# Editing a minibinder against thiamine phosphate synthase YjbQ

The target is thiamine phosphate synthase YjbQ (UPF0047 family) from Promicromonospora.

Target sequence: MRPTDSNPHKPDPQTVDELPRRAHVFIDESKSRGYLMAAAFVHPKHLQSLRRALRQLRPRGRRSVHFNGARDELRHAVLDVLTAHEVTAMVVLSTGRRGLQQREMCVRKLAQCCAAAEAGVVVLDLDESVVSKDRRWLYEELHKSETRYDHLHRHEEPLLWAADAVAWAWQRAGSWRDRVRPLVTRLHEVS

Starting binder sequence: MRRRDRYYIFRYRGLLLLVRVDPDGDIVAHIALNSDEPISEEEARRALARLRSSGRDARRRRRRR

All structures and binding effects here are computed, so however reasonable they look, none has been measured.

## The binder's loops and first strand

What does R2E+R61E do to the starting binder? Both arginines sit in loops, and neither makes steady contact with the target.

Result: The mutant ranks better and becomes the template, the design on which further edits are made. The glutamates make no steady contact either. Reducing the binder's positive charge may help near an arginine-bearing target surface, though the two edits cannot be judged separately.

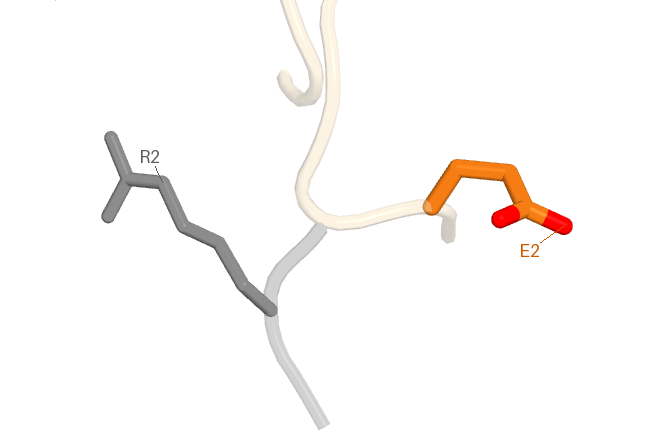
R2E, with the old binder laid onto the new pose and no target residue near enough to draw; close-ups show old side chains in gray, new ones in orange and target residues in blue. Throughout, dashed lines are the polar contacts of just the one model drawn; some don't hold up in repeat predictions, and the text doesn't count them.

How does R6A fare? On the binder's first strand, R6 forms a salt bridge with the target's E73.

Result: It is predicted to weaken binding, so R6 stays. The mutant has no reliable placement on the target. Alanine cannot pair with a glutamate, which suggests that the lost bridge helps position the strand.

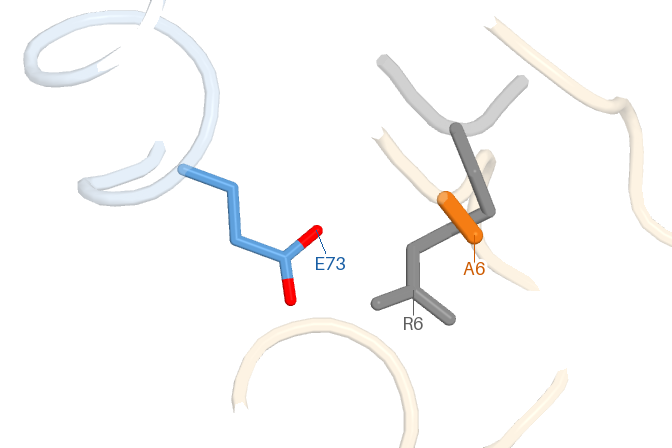
R6A beside the target's E73.

What about reversing a charge with D5R? The binder's loop residue D5 rests against the target's R60 and forms a salt bridge with it.

Result: The mutant ranks far worse and is dropped. Its docking is uncertain, probably because an attractive pair has become two positive charges facing each other.

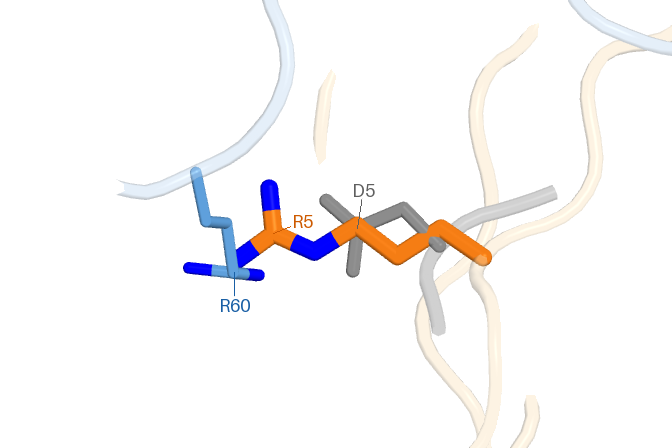
D5R laid onto the earlier design's pose, with the target's R60.

What happens with Y7E? The binder's Y7, on the first strand, packs against the target's L57, L74 and A77. It also hydrogen bonds to the backbone of L57, while its own backbone bonds to the target's E73.

Result: This edit is predicted to destabilize the complex greatly, and the template is unchanged. No dependable arrangement emerges. Glutamate likely suffers both from lacking the ring and from bringing a charge into a nonpolar patch.

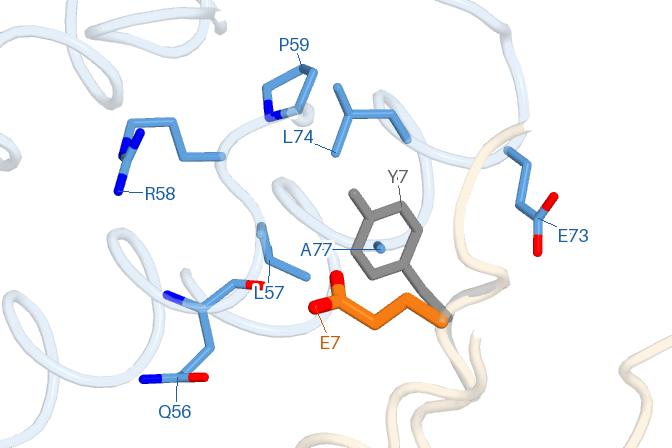
Y7E laid onto the earlier design's pose, among target residues including L57, E73, L74 and A77.

And Y7F? This removes only the hydroxyl from the tyrosine that lies against the target's L57, L74 and A77.

Result: Binding is predicted to strengthen, and F7 joins the template. The hydrogen bond to the target's L57 disappears, but the ring keeps its packing, also leans on E73, and retains the backbone bond to that residue. The ring seems to be what matters, and the hydroxyl's bond may not repay the cost of taking it out of water.

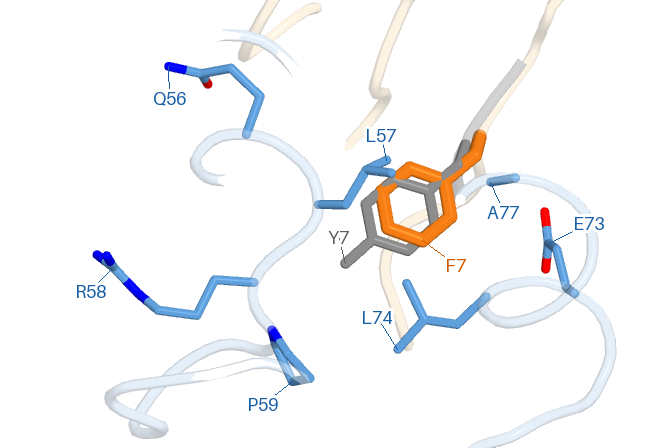
Y7F with target residues including L57, E73, L74 and A77.

Where does F7M lead? It puts a flexible, nonpolar chain in place of the binder's ring, which touches the target's L57, E73, L74 and A77.

Result: The mutant ranks far below the template, which keeps F7. It cannot be docked with confidence. Hydrophobicity alone appears insufficient here, and the broad, rigid face of an aromatic ring probably fits the patch better.

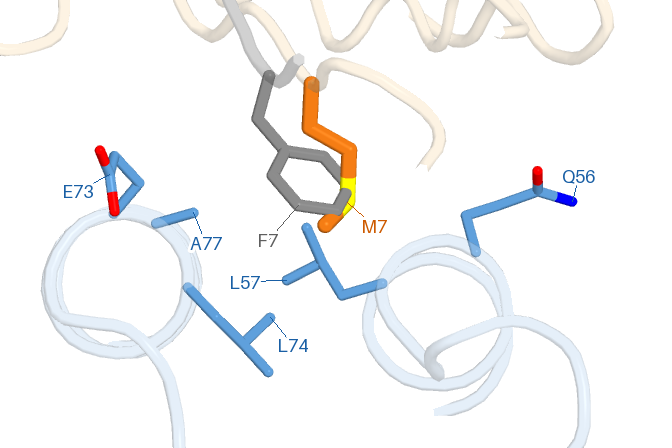
F7M with the target's Q56, L57, E73, L74 and A77.

## Across the binder's three strands

What is the effect of H30Y? The binder's H30 lies on the third strand and has no lasting contact with the target.

Result: A large weakening of binding is predicted, and H30 is retained. The tyrosine makes no steady contact either, while the binder's neighboring I31 loses its packing against the target's Q56. The larger ring may shift the strand, but the contacts do not explain so big a drop.

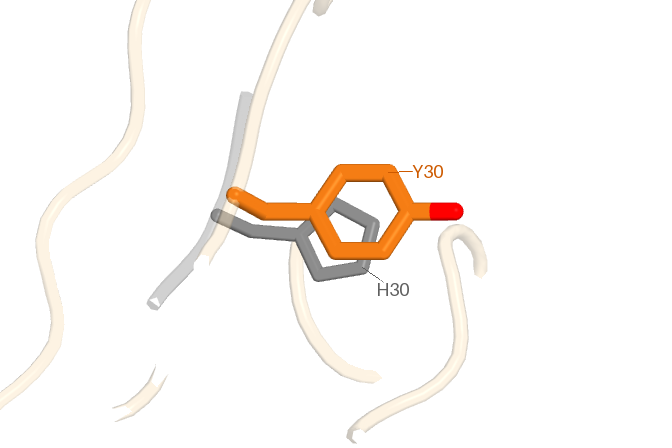
H30Y, with no target residue close enough to be drawn.

How does F7Y+A29P compare with the template? The binder's F7 covers the target's L57, E73, L74 and A77, and A29, on the third strand, rests against the target's Q56.

Result: It ranks far worse, and neither edit is kept. Where the binder sits becomes unclear. Earlier designs docked with tyrosine at position 7, so suspicion falls on proline, which lacks a backbone NH and often distorts strands. A29P is not tested alone, however.

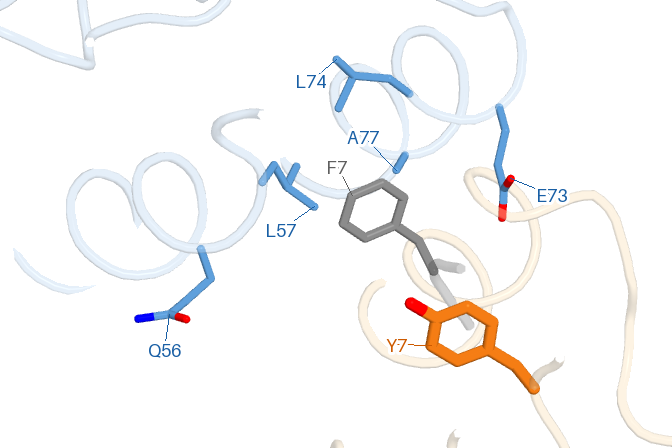
The F7Y edit laid onto the earlier design's pose, with the target's Q56, L57, E73, L74 and A77.

What comes of L16V+V28I? The binder's L16, on the second strand, only grazes the target's A84. On the third strand, V28 just brushes the target's Q56 and R60.

Result: The ranking is essentially unchanged, and the template stands. The new side chains make the same faint contacts. Elsewhere, the binder's L18 gains packing on the target's A53, and I31 on the target's R52, without a clear benefit. These marginal positions seem to tolerate similar nonpolar residues.

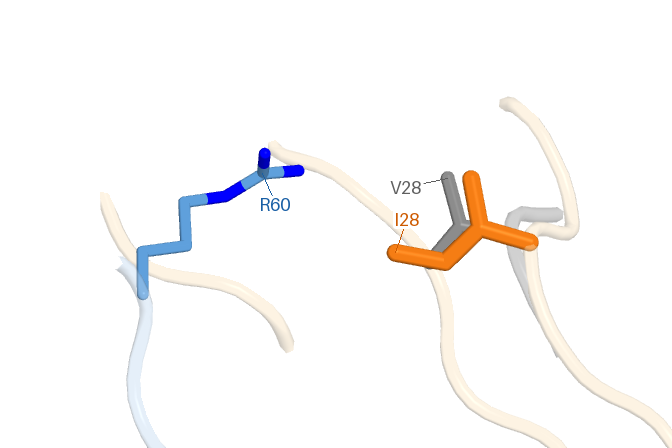
The V28I edit beside the target's R60.

What does F7D do? Aspartate replaces the binder's ring against the target's L57, E73, L74 and A77.

Result: The complex is predicted to be strongly destabilized, so F7 remains. No convincing bound structure is found. A short, charged side chain probably leaves the patch uncovered, and it may also repel the target's E73.

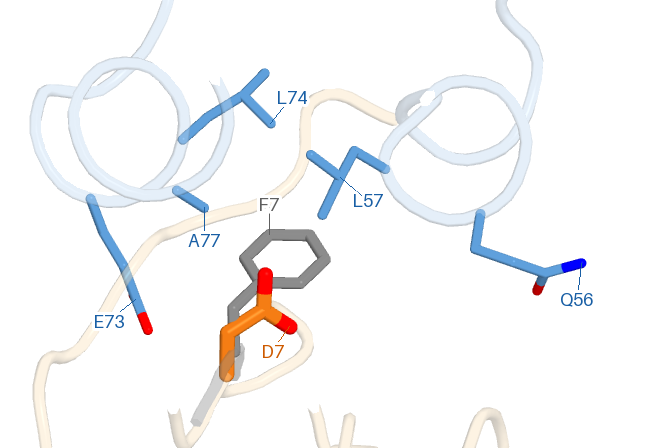
F7D laid onto the earlier design's pose, with the target's Q56, L57, E73, L74 and A77.

What happens when the third strand takes I31Q? The binder's I31 packs against the target's A53 and Q56.

Result: The edit is predicted to stabilize the complex and is carried into the template. Q31 hydrogen bonds to the target's S49 and Q56 side chains and to the backbone of S49 and A53, while packing on R52 and A53. The binder also gains a backbone hydrogen bond from H30 to the target's Q56, and its L16 and L18 settle against the target's A84 and A53, respectively. Glutamine likely suits this partly polar stretch of helix because its amide both donates and accepts hydrogen bonds, which isoleucine's side chain cannot do.

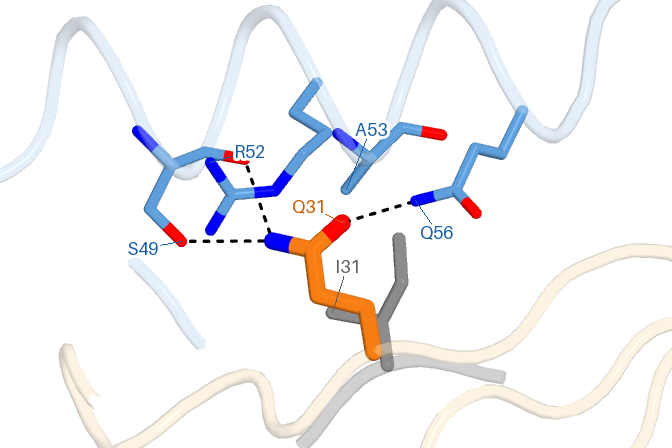
I31Q with the target's S49, R52, A53 and Q56.

## Loop and strand contacts in pairs

How does R4Y+D5N fare? In the binder's loop, R4 lies against the target's R71 despite their like charges, and D5 forms its salt bridge with the target's R60.

Result: This mutant ranks far worse and is set aside. Its position on the target is poorly defined. Losing the bridge is a plausible cause, consistent with D5R, and any relief from repulsion at position 4 evidently does not compensate. The tyrosine could also be harmful in itself.

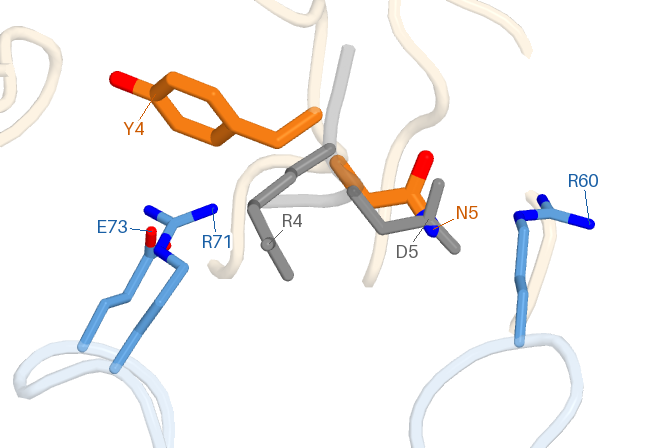
R4Y+D5N laid onto the earlier design's pose, with the target's R60, R71 and E73.

What about L18I+Q31R? The binder's L18, on the second strand, packs against the target's A53 and L57, while Q31 hydrogen bonds to the target's S49, A53 and Q56.

Result: Predicted binding is much weaker, and the template keeps both residues. The mutant has no trustworthy docking. Arginine cannot reproduce the amide's bonding pattern and brings positive charge near the target's R52, while isoleucine branches closer to the backbone and may pack differently. Either or both could be responsible.

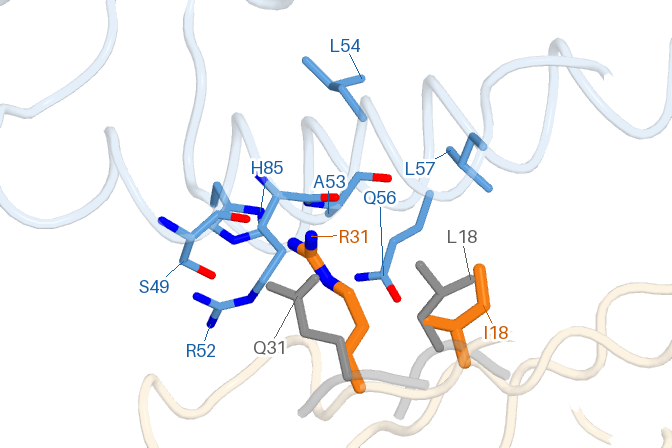
L18I+Q31R laid onto the earlier design's pose, with target residues including S49, R52, A53, Q56 and L57.

What is the effect of L18E+L33Y? The binder's L18 touches the target's A53 and L57, and its loop residue L33 sits against the target's V81, A84 and H85.

Result: The pair is predicted to destabilize the complex severely and is not adopted. The model cannot settle on a placement. Glutamate would put a charge against nonpolar residues, and tyrosine may be too bulky for the leucine's spot, but their contributions cannot be separated.

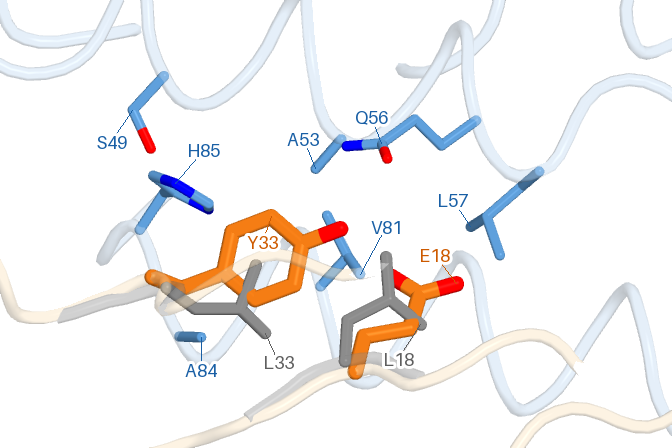
L18E+L33Y laid onto the earlier design's pose, with target residues including A53, L57, V81, A84 and H85.

How does F7R+I9V turn out? On the binder's first strand, F7 contacts the target's L57, E73, L74 and A77, and I9 packs on the target's A77 and D80.

Result: It ranks far worse, leaving the template as it is. The bound arrangement is again doubtful. Losing the aromatic ring fits the pattern at position 7, although the shorter valine may give up useful packing too.

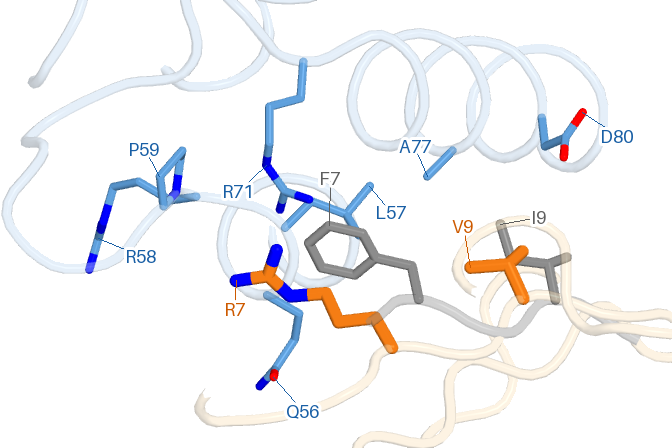
F7R+I9V with target residues including L57, R71, A77 and D80.

## The interface as a whole

The best design carries R2E+Y7F+I31Q+R61E. It ranks far better than the starting binder, and its interface is predicted with confidence.

Final binder sequence: MERRDRFYIFRYRGLLLLVRVDPDGDIVAHQALNSDEPISEEEARRALARLRSSGRDARRERRRR

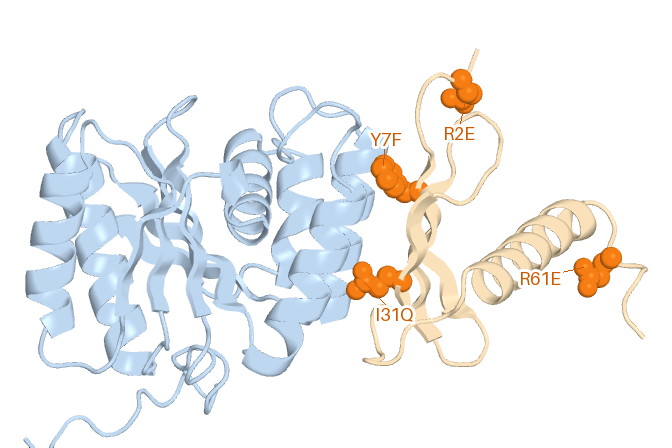
The final complex, with the target in pale blue, the binder in pale orange and the side chains that differ from the start as orange spheres.

The predictions favor an aromatic ring at binder position 7, preferably phenylalanine, over the target's L57, L74 and A77. At binder position 31 they favor glutamine, which can hydrogen bond along the target helix from S49 to Q56. They also support keeping the binder's D5 paired with the target's R60, and its R6 with the target's E73. The binder's I9, L18 and L33 supply nonpolar packing and seem worth preserving, though each is changed only alongside another edit. Away from the interface, the glutamates at binder positions 2 and 61 are favored as a pair.

On the binder, the predictions argue against charged or nonaromatic residues at position 7, losing either salt bridge, tyrosine at position 30 and, less certainly, proline at 29, glutamate at 18 and arginine at 31.